Substitutions in a minibinder against MutT

The target was the DNA mismatch repair protein MutT, or a domain of it: MVILERRNGQTLEICLAERSNTGYADGQLNLPSGKVEAGEDIYDAIIRETKEETDVVIDRAALRLVHAMYFRNPEGETRVGWFFATCEYTGEPVNNEPAKCAGLSWHRPDQLPDNTVRYNGLGIAHYLKGEPLSAHWYDSGTV

The starting binder had 67 residues: SRAINEVIIKIAEKDEEEAKKLLEKYDYKLEDLAELISAIAELKDEEAAEIIIRVGTQVLEERKKKQ

Structure prediction before any mutation:
């Protein structure tokens, strides 16, 4: 997952994407993200996915790992969330996947919309607090 | 180079004090801790994960205070 940062005057803003026509979590906002493919590491995956989703180019050296999260999703699968941040990238983010994304928007990371994907919102909150690691669990009995 | 297997063994044994000493000894950084969490994620051991979070956070915070 990548937090694309920009300054609007003294205000820090981050880029989120609204899910559309995906079948799940449609209408929710998430960070650019995806799976690591064969032959690439996590940095390669973030750079490729960000280009695919937003058309911006990120140099590997500009990516900062700011938070790592160990979490169990509602399906009971254990996942590790890697949260990267960068304020150095080429181009302006645009919706490069209009079939699956309703649009991009800029948000203050301390005032995220209520429809932000939960784990994304938690990771952003941890980043703002300077917390490097967290764990989040669903209780399978309480959903 | 970080002797990750040695650390995983202590985490699996729930030896929190020894795990912390190893993280300090090998100068674990956030990227190393993220790899460690990923390595134990397949075990689905919540107590092991909590130990890594707790001791890893302590090591990173203590390093900041020194420099």
């Amino acid at each position: 997952m990548v937090i694309l940062e920009r300054r609007n005057g003294q205000t820090l803003e981050i880029c989120l994407a609204e899910r559309s026509n995906t079948g799940y979590a449609d209408g929710q906002l998430n960070l650019p993200s995806g799976k690591v493919e064969a032959g690439e590491d996590i940095y390669d995956a973030i750079i490729r996915e960000t280009k695919e989703e937003t058309d911006v180019v990120i140099d590997r050296a500009a990516l900062r790992l700011v938070h790592a999260m160990y979490f169990r999703n509602p399906e009971g699968e254990t996942r590790v969330g890697w949260f990267f941040a960068t304020c150095e990238y080429t181009g302006e983010p645009v919706n490069n996947e209009p079939a699956k994304c309703a649009g991009l928007s800029w948000h203050r990371p301390d005032q995220l919309p209520d429809n932000t994907v939960r784990y994304n919102g938690l990771g952003i909150a941890h980043y703002l607090k300077g917390e490097p690691l967290s764990a989040h669990w669903y209780d399978s009995g309480t959903v | 180079s970080r002797a990750i297997n040695e650390v995983i063994i202590k985490i699996a044994e729930k030896d929190e004090e020894e795990a912390k000493k190893l993280l300090e000894k090998y100068d674990y950084k956030l990227e190393d801790l993220a790899e460690l969490i990923s390595a134990i994620a397949e075990l689905k051991d919540e107590e092991a994960a909590e130990i890594i979070i707790r001791v890893g956070t302590q090591v990173l915070e203590e390093r900041k205070k020194k420099q």

The site was mostly strand. Binder helix 3 lay across target L65, Y70, V80 and W82, while helix 4 followed the target stretch from P132 to W137 and reached target R72. All structures were computed rather than measured, and every outcome reflects a prediction model's score for the interface. Each step made substitutions in the working design, the best so far. Residues below belong to the binder unless marked as the target's.

The first step was E46D, at a glutamate that made a salt bridge with target R72 and leaned on target W137. Computed binding went up, and D46 was kept. The aspartate retained both interactions and added a hydrogen bond to target Y70, although A49 lost its contact with target W137 and E50 its hydrogen bond there. The shorter side chain probably placed the carboxylate better between tyrosine and arginine.

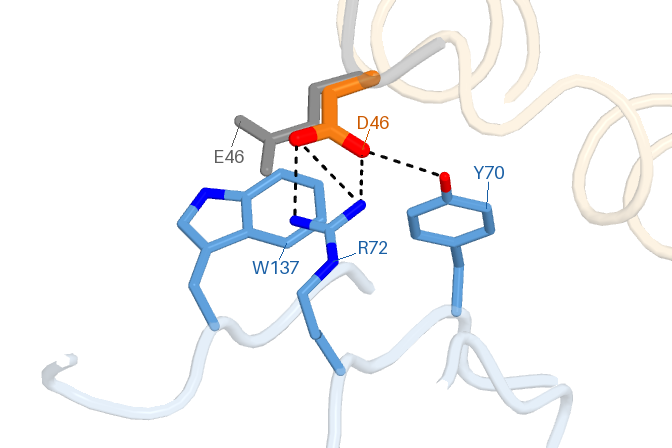
E46D with target Y70, R72 and W137, showing the old side chain in gray, the new in orange and target residues in blue. Dashes in these pictures mark polar contacts in a single prediction; the discussion ignores those that don't recur across predictions.

Next came A49L+I53T+L60E. A49 had touched target Y70, I53 target L133 through A135, and L60 target P132. The variant ranked far worse. L49 met target W137 instead of the tyrosine, T53 no longer reached target A135, and I37 lost target V80. Poorer hydrophobic packing seemed likely, though no single substitution could be blamed.

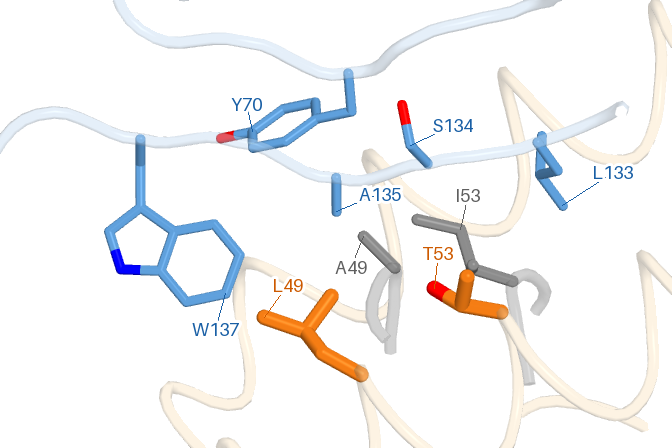
I53T and A49L with target Y70, L133, S134, A135 and W137.

S38E lengthened a serine that only grazed target V80 and W82. Predicted binding was essentially unchanged, so the serine stayed. The glutamate lay against both and hydrogen-bonded to the tryptophan, a gain perhaps offset by the cost of desolvating its charge.

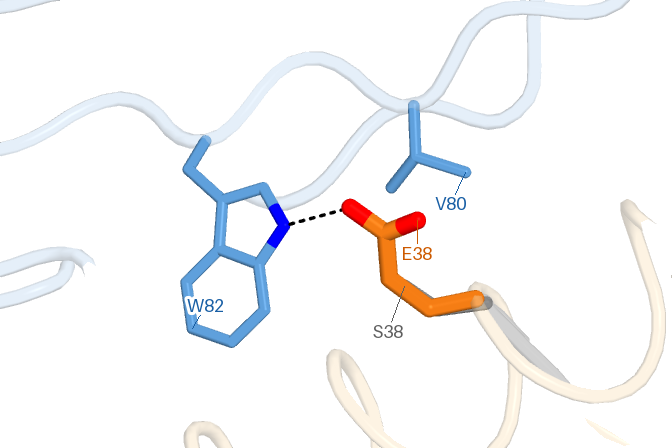
S38E beside target V80 and W82.

In K44Y+E50N+K64H, the loop residue K44 had brushed target Y70 and T78, E50 had rested on target W137, and K64 had no steady partner. Computed binding went down sharply. The binder could not be placed reliably, leaving no contacts to explain the drop.

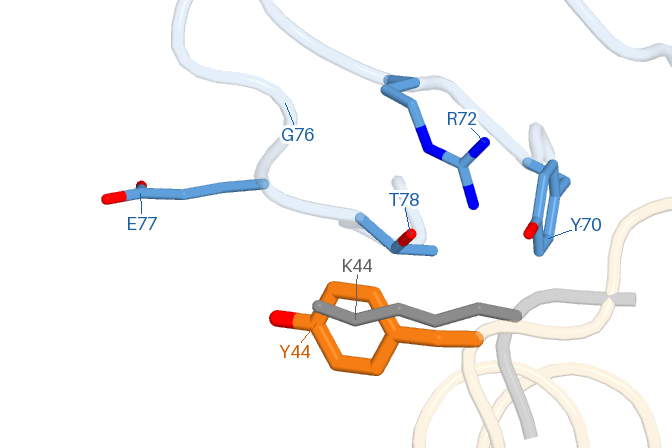
K44Y near target Y70, R72 and T78.

E35H+D46W+T57D altered residues facing target W82, the target Y70, R72 and W137 cluster, and target P132, respectively. It was far inferior by the score. W46 packed against the aromatics but gave up the salt bridge and hydrogen bond. That loss may have outweighed a new hydrogen bond from D57 to the backbone of target L133.

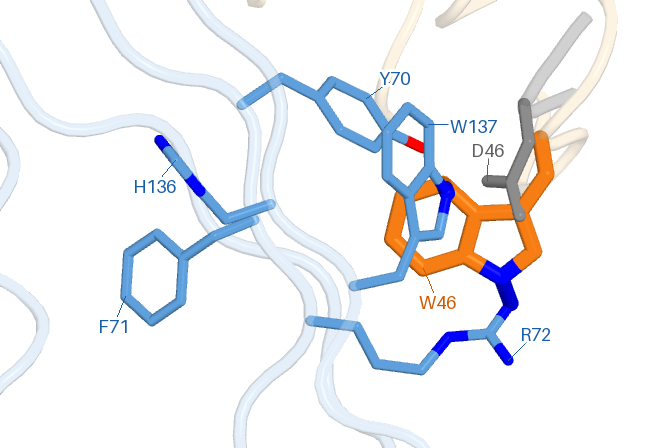
D46W among target Y70, R72 and W137.

L60W enlarged a leucine that sat on target P132. Predicted binding was reduced. The tryptophan still met the proline, but L30 lost target L133 and I53 lost target A135, while I37 picked up target L133. The bulky ring apparently shifted the packing well beyond its own position.

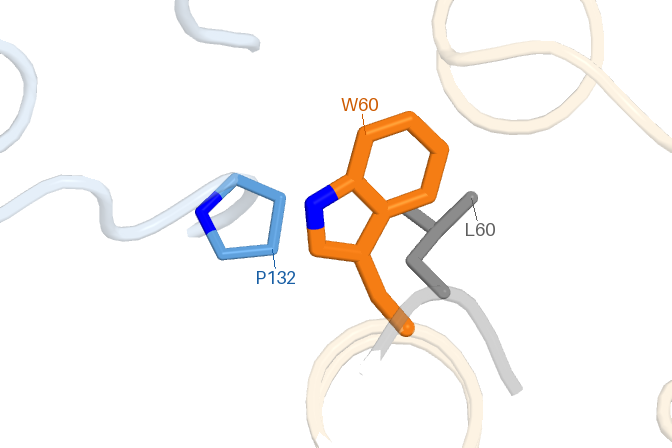
L60W against target P132.

The seventh step was L30F+I37A+D46E. L30 had nestled among target L65, V66, P132 and L133, I37 had covered target Y70 and V80, and D46 had bridged target Y70 and R72. This ranked worse. F30 added target H67, and the A37 backbone hydrogen-bonded to target Y70, but A37 fell short of target V80 and E46 lacked the aspartate's hydrogen bond. Reversing the first step probably contributed.

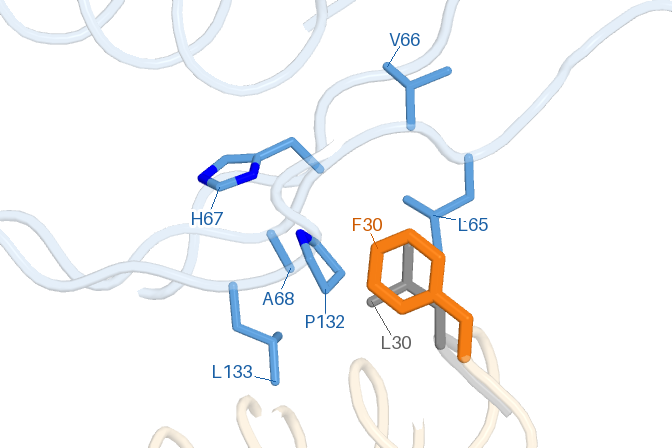
L30F with target L65 through A68, P132 and L133.

L30V+A49W+K64H shortened the leucine in that same hydrophobic patch, enlarged the alanine on target Y70, and changed a lysine outside the interface. Predicted binding was greatly reduced, and no dependable pose emerged. A tryptophan may not have fitted in an alanine's space, but the step did not isolate that.

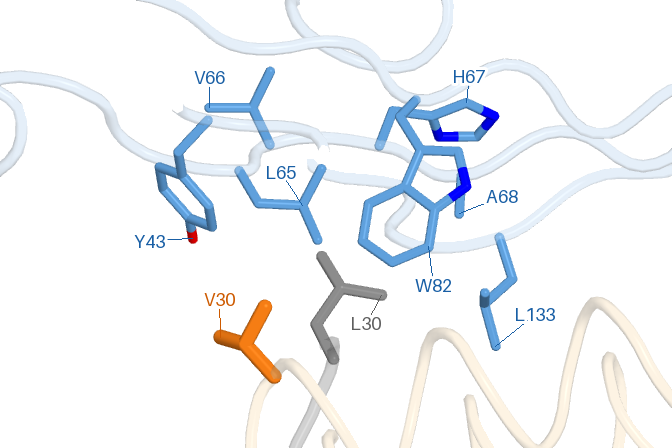
L30V, laid onto the earlier design's pose, with target L65, V66, W82 and L133.

With E31P+D46G+I52A, the affected contacts were E31 on target L65, D46 on target Y70, R72 and W137, and a glancing one from I52 to target L133. The result ranked far worse, and its placement was uncertain. Proline and glycine both tend to destabilize helices, and glycine also removed the carboxylate, so either fold or interface could have suffered.

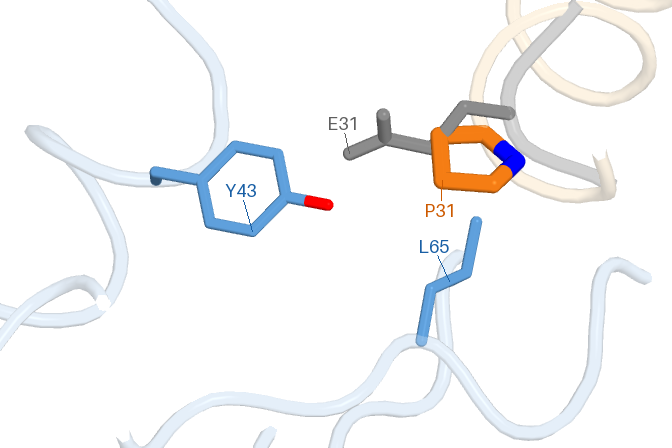
E31P near target Y43 and L65.

L30M+E31M+I53Y replaced neighbors that shared target L65, along with the isoleucine lying on target L133 through A135. Computed binding went down steeply. Without a trustworthy model of the complex, crowding by the tyrosine remained only a guess.

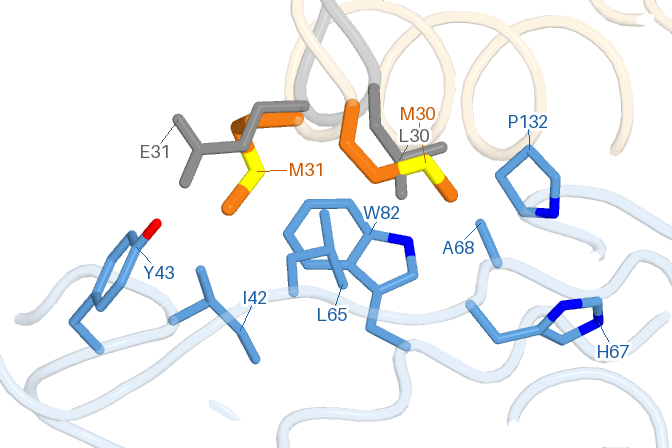
L30M and E31M with target Y43, L65, H67, W82 and P132.

I37L+K65A changed the isoleucine on target Y70 and V80 and a lysine with no lasting target contact. The pair was superior by the score and entered the working design. L37 had the same partners and A65 had none, so the contacts did not explain the gain. Both new residues favor helices more than those they replaced, which may have helped.

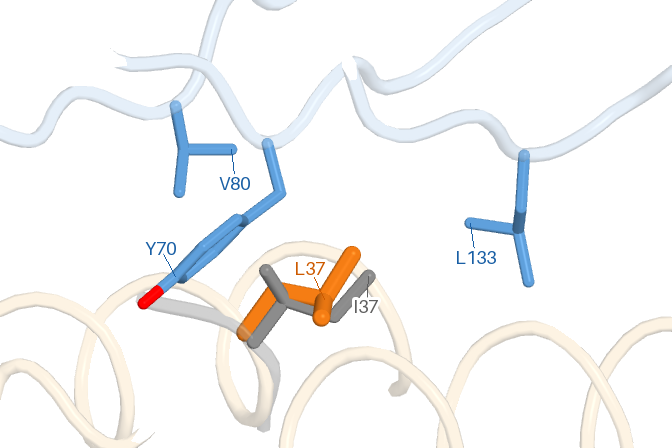
I37L with target Y70, V80 and L133.

Then came I11L+S38E+A41M. I11 lay off the interface in helix 1, S38 skimmed target V80 and W82, and A41 touched target Y70. Predicted binding was improved, and all three were carried forward. M41 left the tyrosine to extend over target T78, R79 and V80, and E38 again hydrogen-bonded to target W82. Since S38E alone had been neutral, the methionine's reach was a plausible source of the gain, though it was never tested separately.

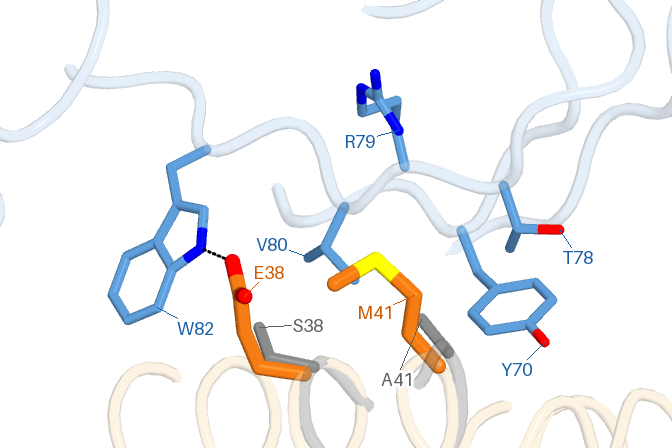
A41M and S38E with target Y70, T78, R79, V80 and W82.

E31D+K66R shortened a glutamate that hydrogen-bonded to target Y43 and lay against target Y43 and L65; K66 had no regular partner. The variant ranked about the same and was not adopted. D31 kept the hydrogen bond and the leucine contact, which seemed to be enough.

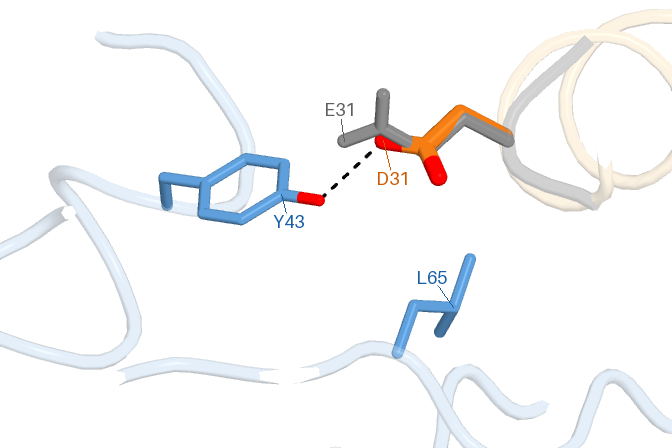
E31D beside target Y43 and L65.

In A34L+L60M, the alanine had faced target W82 and the leucine target P132. Computed binding went down a long way. L34 reached additional residues, target L65 and A68, but E35 came off target W82, while M60 stayed on the proline. The larger side chain at 34 may have wedged helix 3 away from the strands despite its extra contacts.

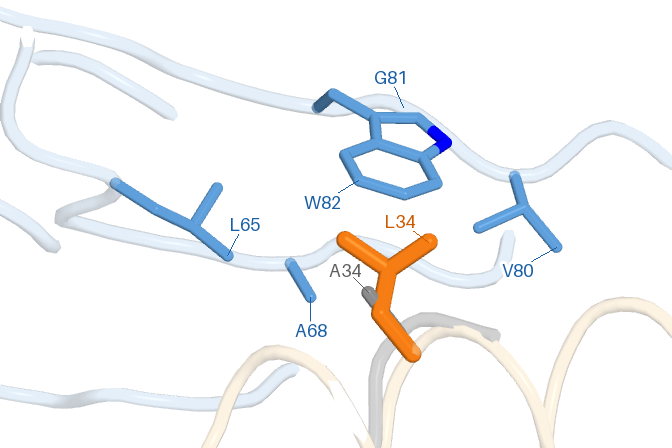
A34L with target L65, A68, V80 and W82.

L30F+E50Y put aromatic rings in place of the leucine between target L65 and L133 and the glutamate on target W137. It was inferior by the score. F30 again added target H67, and Y50 gained target A135 and a hydrogen bond to target W137. These contacts offered no explanation, although both variants carrying F30 ranked worse, hinting at a poor fit.

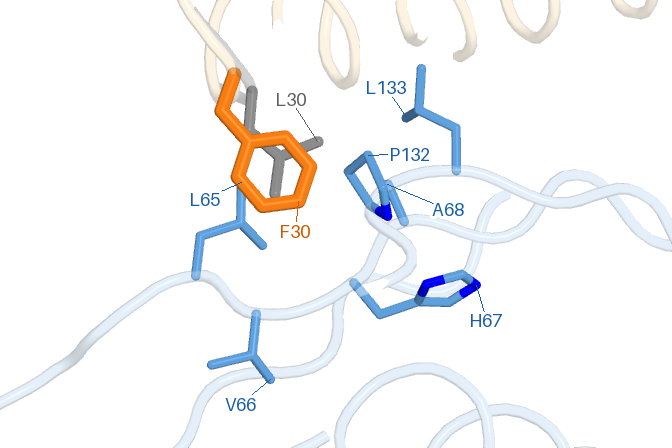
L30F among target L65, V66, H67, P132 and L133.

E24R+E31D+L33I involved a helix 2 residue away from the target, the glutamate on target Y43 and L65, and a leucine on target L133. Predicted binding stayed about level, and the working design stood. I33 held its contact, whereas D31 scarcely reached the target, suggesting that the hydrogen bond from position 31 mattered little.

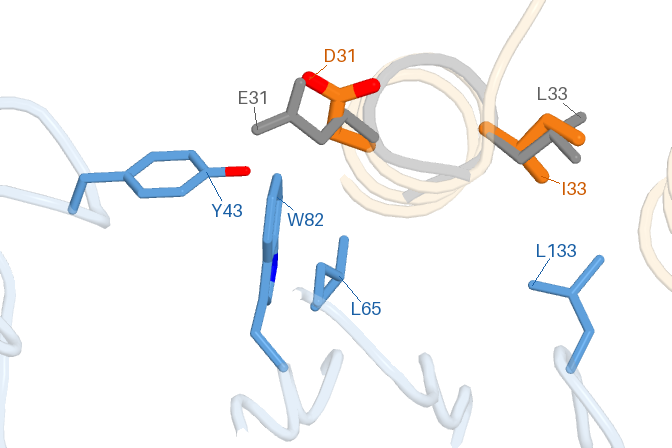
E31D and L33I with target Y43, L65, W82 and L133.

E17A removed a helix 2 charge that had no steady contact with the target. Computed binding hardly moved, and the substitution was not kept. The alanine also lay outside the interface, presumably the reason.

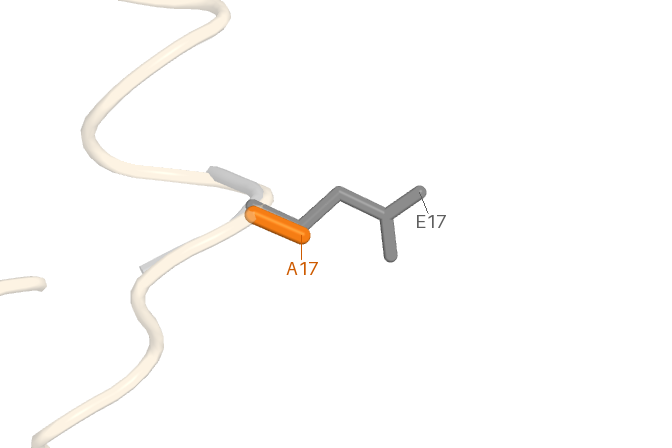
E17A, with no target residue close enough to draw.

L30V+L33I+E38L changed the leucine spanning target L65, V66, P132 and L133, its neighbor on target L133, and the glutamate on target V80 and W82. It ranked far worse. V30 retained only target L65, T57 lost target P132, and L38 could not hydrogen-bond to target W82, though E50 regained its bond to target W137. As L33I had appeared tolerable and S38E neutral, an underfilled patch at position 30 was the likeliest cause.

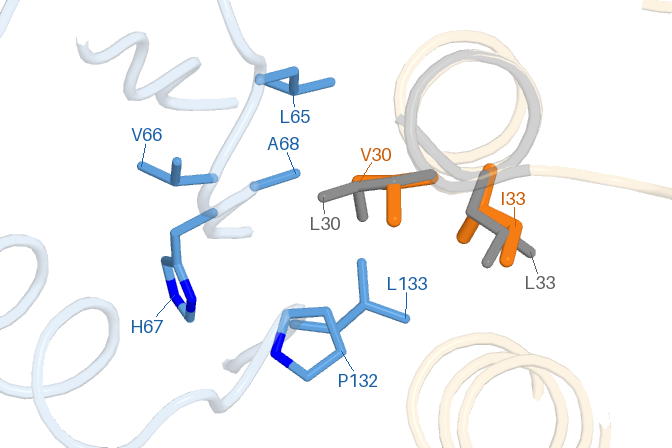
L30V and L33I with target L65 through A68, P132 and L133.

The best design, from the twelfth step, carried I11L+I37L+S38E+A41M+E46D+K65A and ranked far better than the start, with a confidently predicted interface: SRAINEVIIKLAEKDEEEAKKLLEKYDYKLEDLAELLEAIMELKDDEAAEIIIRVGTQVLEERKAKQ

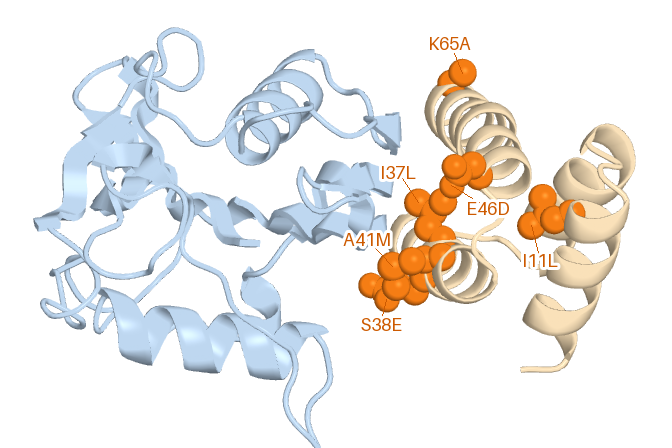
The final complex, with the target in pale blue, the binder in pale orange and side chains that differ from the start as orange spheres.

Taken together, the predictions favored a closely fitted, largely aliphatic face with polar contacts alongside. That meant leucine at 30 for the target patch of L65, V66, P132 and L133, isoleucine at 53 along target L133 through A135, and leucine at 60 on target P132. Leucine at 37 and methionine at 41 covered the surface around target V80, though each arrived with other substitutions. The clearest single gain was aspartate at 46, engaging target Y70 and R72. Position 31 accepted either acid, 33 leucine or isoleucine, and 38 serine or glutamate.

The predictions disfavored tryptophan at 60. On the less direct evidence of combined substitutions, they also argued against enlarging the alanines at 34 and 49, replacing L30 or I53, removing the carboxylate at 46, and putting proline or glycine into the interface helices. Added contacts alone were a poor guide, and side chains sized to the available space appeared to matter more.